A binder for this archaeal Roadblock/LAMTOR2 domain-containing protein faces a mixed surface, where helices, strands and loops place oily side chains beside charges of both signs. It has to cover the oily parts while leaving no buried polar group without a partner. Our candidate is a 125-residue nanobody, and we change it a few residues at a time. All structures and binding changes here come from computation, and none has been checked by measurement.

Target sequence: MSELSAVKSALDRIEAMEHVTDAALISRGGMFVMGSTPAEAHRETFSAMCAIILGAGQTVTADMRDRMERVKVMMGEKDLILMGAGPKYLVAVTSDSGVDEDKLDLEARDLTDRIESVL

Starting nanobody: QVQLQESGGGLVQPGGSLRLSCAASGLTDNINFLGWFRQAPGKEREFVAMIGLSGDLTDYADSVKGRFTISRDNGKNTVYLQMDSLKPEDTAVYYCAAIDPRYEDLTSPEAVASWGQGTQVTVSS

The two are predicted to dock like this:
């Protein structure tokens, strides 16, 4: 399996988790890389805004001299969960409230490890 | 419609270097990777290298790791393949490829949405 195919496979595992509807790999510059975005969202806008939200969280937590683990935006029917995936990427997950967040953390770390192995 | 224009092929001695270029236009939202495949006479097209257009993710075939470097222009859809330490086994037609990351195996020709016309690289003494 190629190294980038392994990155895609790791992202697909996140997308296949129970309660997850979408999982997208996005550059911190706000550009969509691969995966899926919510059908009701414009992909370009969604990707750009996720990067802005994560960046704002990073700035606030760094100012508080702490490390950001993730940002969770809770909506009426879904949650948007944003996690860093190394210094250049993030992963954006849409899910319902039943998602196993501990398992999600483990899968996001695996995705990050695979991304870093191809850099 | 996707258009891919390659340049830079040629004849070189073993141990030499060449730099291939590919300019892409008309890419769709789902086509975020550009790369190179090659085809030697009598063989199937095989993956060489690819790079993500939204970042710096790269991948290489094992046979070229450490010798070839893929890169891109910042903000443009032009990619380069720097080929160093060339061997006779690298002789092939090199094709620029627009790669669809929705496919399971990104190194398969099936993942290629559009091909360039190819440029010949010949490594011979």

Numbering runs sequentially along each chain, with no antibody scheme. At the start, the nanobody's F33, M50, L57 and L106 gather around target L4. Its first binding loop, CDR1, reaches target F32, V33 and R43, while CDR2 meets the target's N-terminus and Y89, and CDR3 meets target S5 and M34. Each new design is compared with the best so far, the working design.

## Design 1

Is F33D/T58D/D59Y predicted to reduce the binder's affinity for the target?

Result: Yes, sharply, so the starting sequence remains the working design.

Binder F33 in CDR1 rests on target L4, V33 and M34. In CDR2, T58 only grazes the target, while D59 hydrogen-bonds to target S2 and the backbone of E3 and L4. The variant has no reliable modelled pose. Putting a charge on an oily patch and removing a carboxylate suited to capping a helix could both hurt, but we cannot apportion the blame.

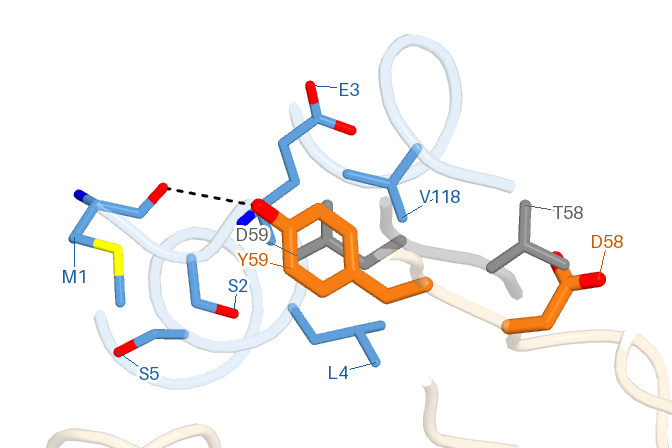
D59Y and T58D near target S2, E3, L4 and V118, with old side chains gray, new ones orange and target residues blue. These views use one predicted model apiece and draw its polar contacts as dashes; the description keeps to bonds found in a majority of the models.

## Design 2

Does N32R/S54G compromise predicted binding relative to the working design?

Result: No, it is an improvement, and both mutations carry forward.

In CDR1, R32 keeps the asparagine's hydrogen bonds to the backbone of target F32 and V33 and adds packing against F32. In CDR2, G54 gives up the serine's packing on target M31 and its bond to the F32 backbone. Binder N30 loses its bond to target R43, and binder F33 its contact with target V33. Arginine's long stem may repay these losses despite the like charge of target R43, though neither mutation is tested alone.

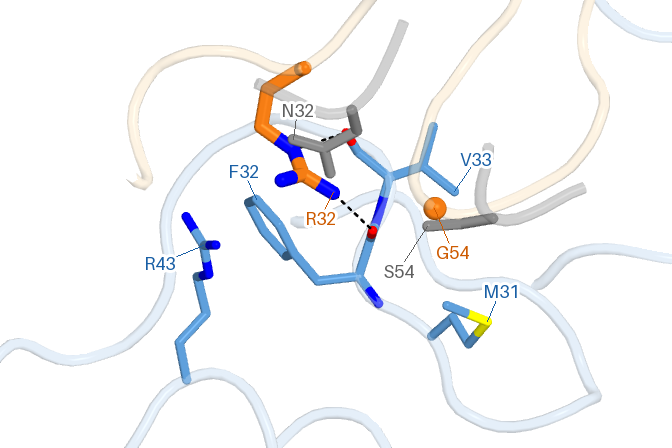
N32R and S54G beside target M31, F32, V33 and R43.

## Design 3

Is complex formation favoured or disfavoured by P101T in the model?

Result: Favoured, and T101 joins the working design.

The CDR3 proline lies against target K8 at this stage. Threonine packs on target M34 and hydrogen-bonds to K8 through its own backbone. Opening the proline ring probably lets the loop settle differently, which seems worth the contact lost between binder L106 and target L4.

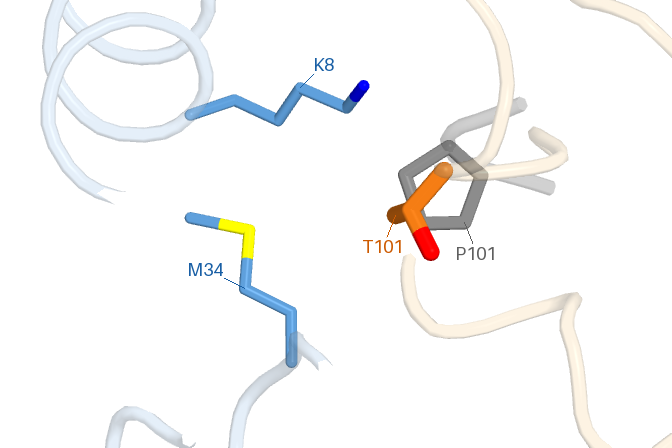
P101T with target K8 and M34.

## Design 4

Would you expect D29N/D56Y/D59Q to loosen the binder's hold?

Result: Yes, the predicted hold loosens greatly, and we keep none of these.

Binder D29 and D56 bond through their backbones to target R43 and Y89 respectively, and D59 engages the target's N-terminus. No dependable pose emerges once all three acids are gone. D59 is replaced in design 1 too, which makes it a suspect, but always in company.

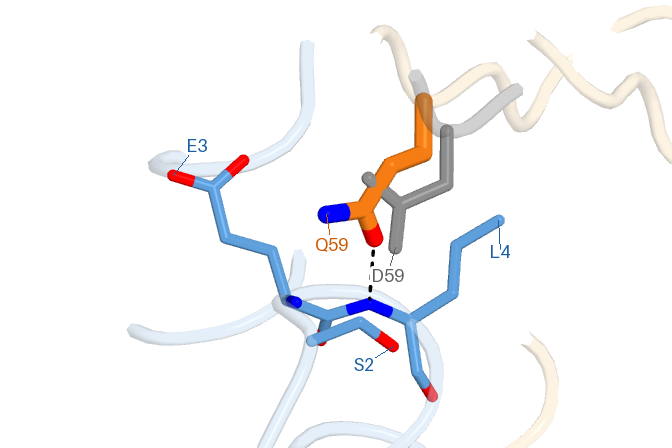
D59Q beside target S2, E3 and L4.

## Design 5

Is there any predicted binding penalty from T58K?

Result: Yes, a clear penalty, so threonine stays for now.

Binder T58 brushes target L4 and V118, whereas K58 forms a backbone-to-backbone hydrogen bond with V118. Across the interface, CDR1 gains packing on target V33 and a bond from N30 to target R43. However, binder R32 loses its bonds to the target backbone, and D29 its bond to R43. The local gain apparently comes with a costly shift elsewhere.

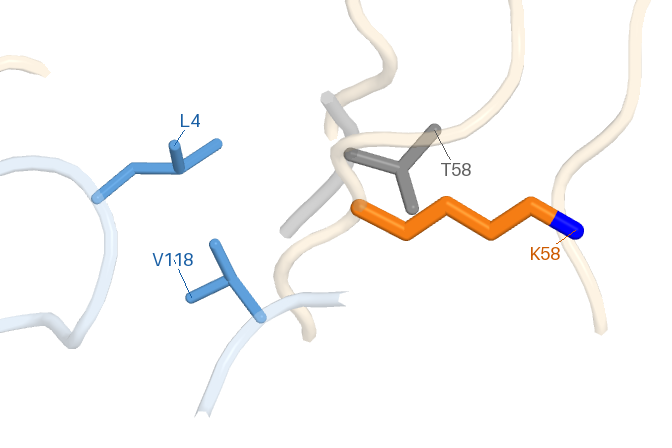
T58K near target L4 and V118.

## Design 6

Does the T58A/D100P/T101V variant lose or gain predicted affinity?

Result: It loses a great deal and is set aside.

Binder position 58 stays marginal, and position 100 has no steady contact before or after. V101 packs on target K8 and M34 but lacks the backbone bond to K8, while binder L106 regains target L4. These small changes hardly explain so large a drop; proline may strain CDR3.

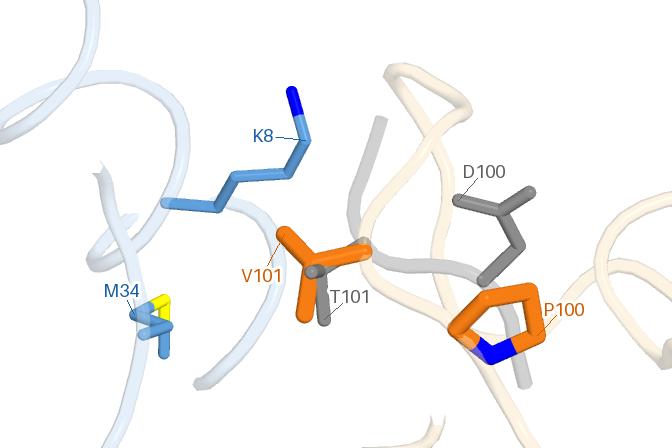
T101V and D100P with target K8 and M34.

## Design 7

Does D29N/F33L reduce the binder's computed affinity?

Result: Yes, heavily, and the working design stands.

These CDR1 mutations remove the charge near target R43 and shrink the side chain resting on target L4. The model cannot place the variant with confidence. Leucine may fill the space less well than a flat ring, but D29N also appears in design 4 and could be responsible.

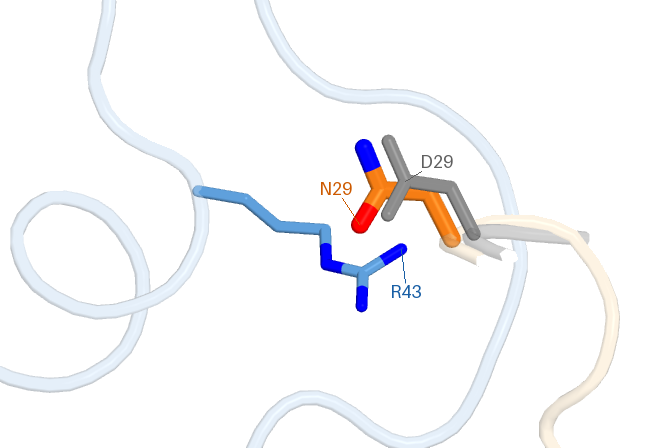
D29N near target R43, with the variant laid onto the earlier design's pose.

## Design 8

Is G52A/T58K/D100G expected to compromise binding?

Result: No, predicted binding improves, and all three carry forward.

In CDR2, A52 now lightly touches target V33, and K58 only skims target L4 and V118. In CDR3, G100 makes no steady contact. The gains appear elsewhere: binder D29 packs on target R43 and forms a salt bridge with it, and T101 packs on target K8. Since T58K alone is unfavourable, its partners probably offset it or change its setting, perhaps by reshaping the loops.

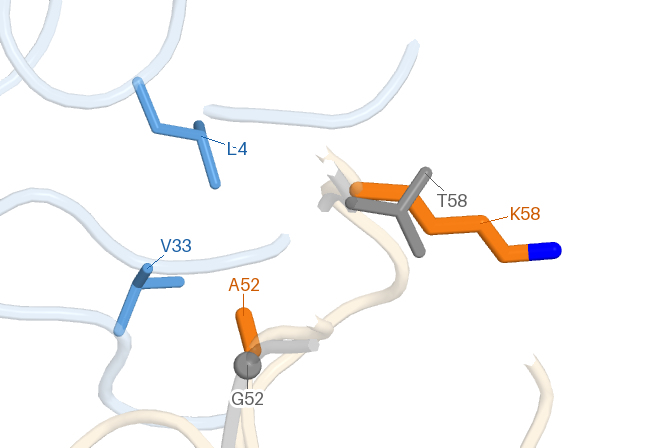
T58K and G52A near target L4 and V33.

## Design 9

Do the calculations favour or disfavour complex formation with G55S/L57Y?

Result: They strongly disfavour it, so neither is kept.

In CDR2, G55 lies lightly against target S27, M31 and Y89, and L57 packs on target L4 and Y89. With no trustworthy pose for the variant, we can only infer that added bulk crowds this corner.

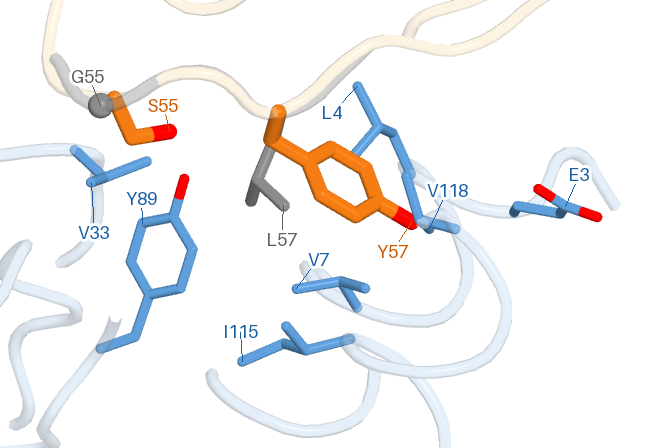
L57Y and G55S, laid onto the earlier design's pose, among target residues including L4, V33, Y89, I115 and V118.

## Design 10

Would you expect P109E to loosen the hold on the target?

Result: No, the modelled hold is about the same, and P109 stays.

Neither residue at this CDR3 position makes steady contact, so the new charge presumably faces solvent.

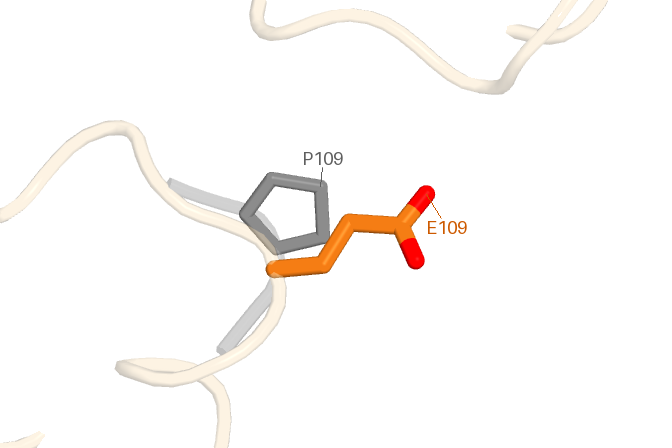
P109E, with no target residue close enough to be drawn.

## Design 11

Any computed binding penalty from D29Y/R32D?

Result: Yes, a large one, and both are dropped.

Binder Y29 keeps the backbone bond to target R43 but loses the packing and salt bridge. Binder D32 forms its own salt bridge to R43, replacing a repulsion, yet gives up arginine's packing on target F32 and its bonds to the F32 and V33 backbone. A carboxylate cannot donate hydrogen bonds to carbonyls, so better charge matching may cost more than it earns.

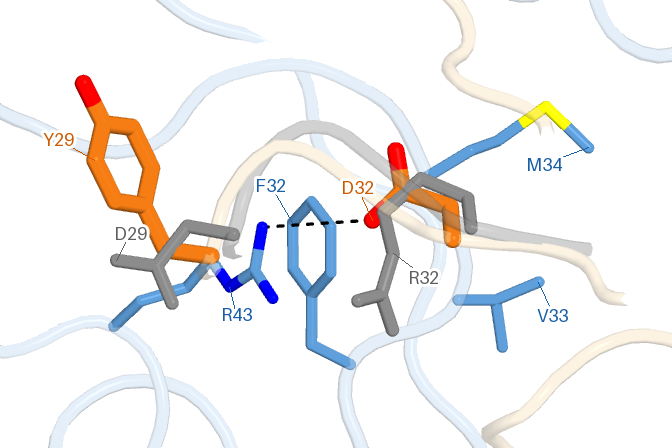
R32D and D29Y with target F32, V33, M34 and R43.

## Design 12

Is affinity predicted to rise or fall with R32T/L57F?

Result: It falls steeply, leaving the working design unchanged.

Binder F57 spreads beyond target L4 and Y89 to L25, V33, I115 and V118, and binder E104 gains a bond to target S9. But T32 scarcely reaches target F32 and V33, binder D29 loses its salt bridge to target R43, and D56 loses a bond to target Y89. Wider packing does not rescue the pair, and losing arginine is a plausible cause shared with design 11.

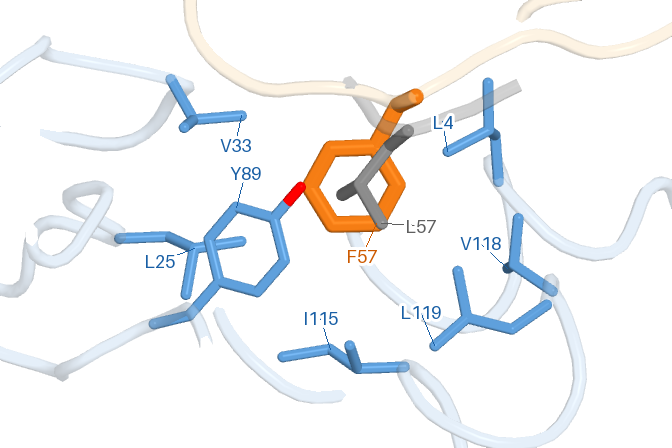
L57F among target L4, L25, V33, Y89, I115 and V118.

## Design 13

Does D29E reduce predicted affinity?

Result: No, it leaves it much as it is, and we retain D29.

The longer CDR1 acid keeps the backbone bond and packing with target R43, but loses the salt bridge and sits near the like-charged target E44. That salt bridge therefore seems dispensable.

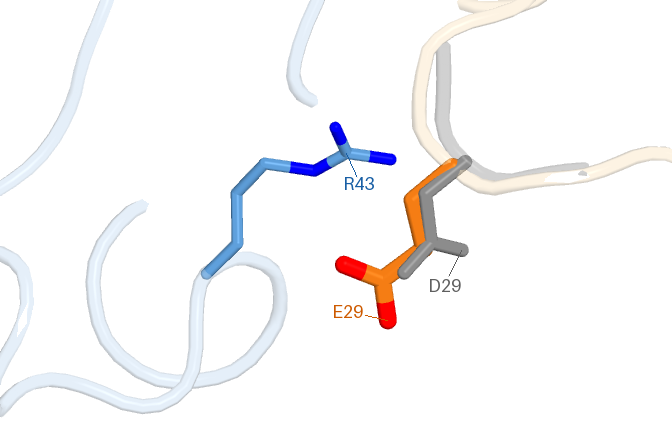
D29E beside target R43.

## Design 14

Does R102K/A111N compromise binding in the model?

Result: No, it improves it, and this becomes the working design.

Neither original CDR3 residue makes steady contact. K102 just reaches target K8, and N111 stays clear. The contacts do not explain the gain.

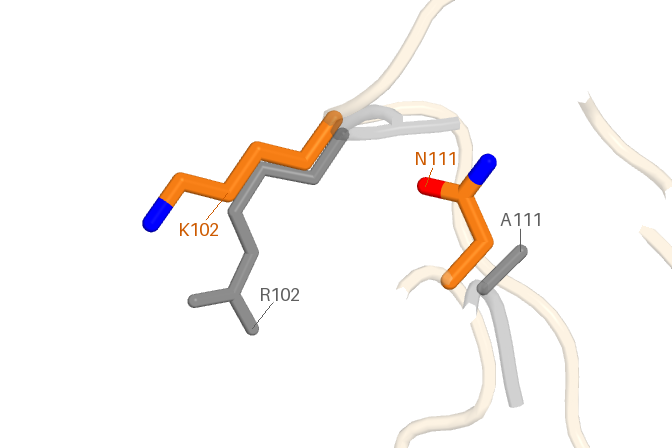
R102K and A111N, with no target residue near enough to be drawn.

## Design 15

Is complex formation predicted to be favoured or disfavoured by G55D/Y103H?

Result: Disfavoured, so neither carries forward.

In CDR2, D55 packs on target Y89 and hydrogen-bonds to it, but its neighbour D56 loses a backbone bond to Y89 and a salt bridge to target K88. Binder D29 also loses its packing on target R43. In CDR3, H103 only grazes target K8, as tyrosine does. The new acid may unseat its neighbour, though the histidine could contribute.

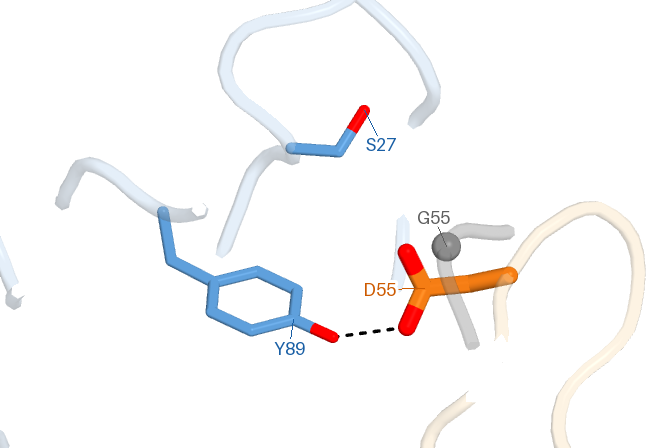
G55D with target S27 and Y89.

## What this target wants

The best overall is design 14, which carries N32R/G52A/S54G/T58K/D100G/P101T/R102K/A111N. It is predicted to bind far better than the start, with a confidently modelled interface.

Final nanobody: QVQLQESGGGLVQPGGSLRLSCAASGLTDNIRFLGWFRQAPGKEREFVAMIALGGDLKDYADSVKGRFTISRDNGKNTVYLQMDSLKPEDTAVYYCAAIGTKYEDLTSPENVASWGQGTQVTVSS

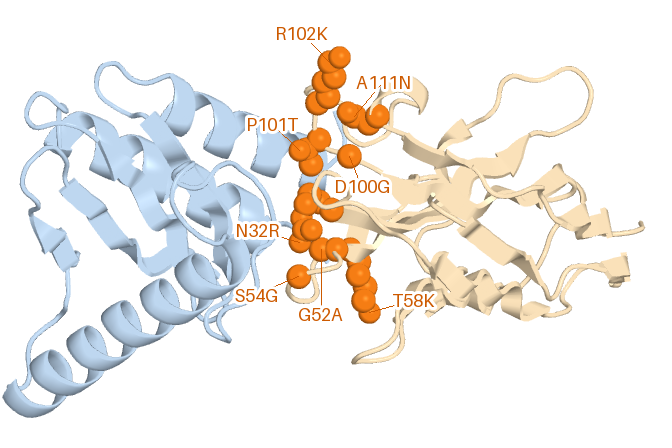
The whole final complex, with the target pale blue, the binder pale orange and the side chains that differ from the start as orange spheres.

The predictions favour a hydrophobic centre, with binder F33, M50, L57 and L106 around target L4. At its rim they favour a long hydrogen-bond donor at binder position 32 for the backbone of target F32 and V33, and threonine over proline at 101, beside target K8 and M34. Binder acids complete the edge: D59 at the target's N-terminus, D56 at K88 and Y89, and aspartate or glutamate at 29 beside R43.

The predictions argue against shortening binder R32, replacing F33 or D59, and enlarging G55 or L57, although each warning rests on combined mutations. They also discourage chasing a single new contact at the expense of established backbone hydrogen bonds.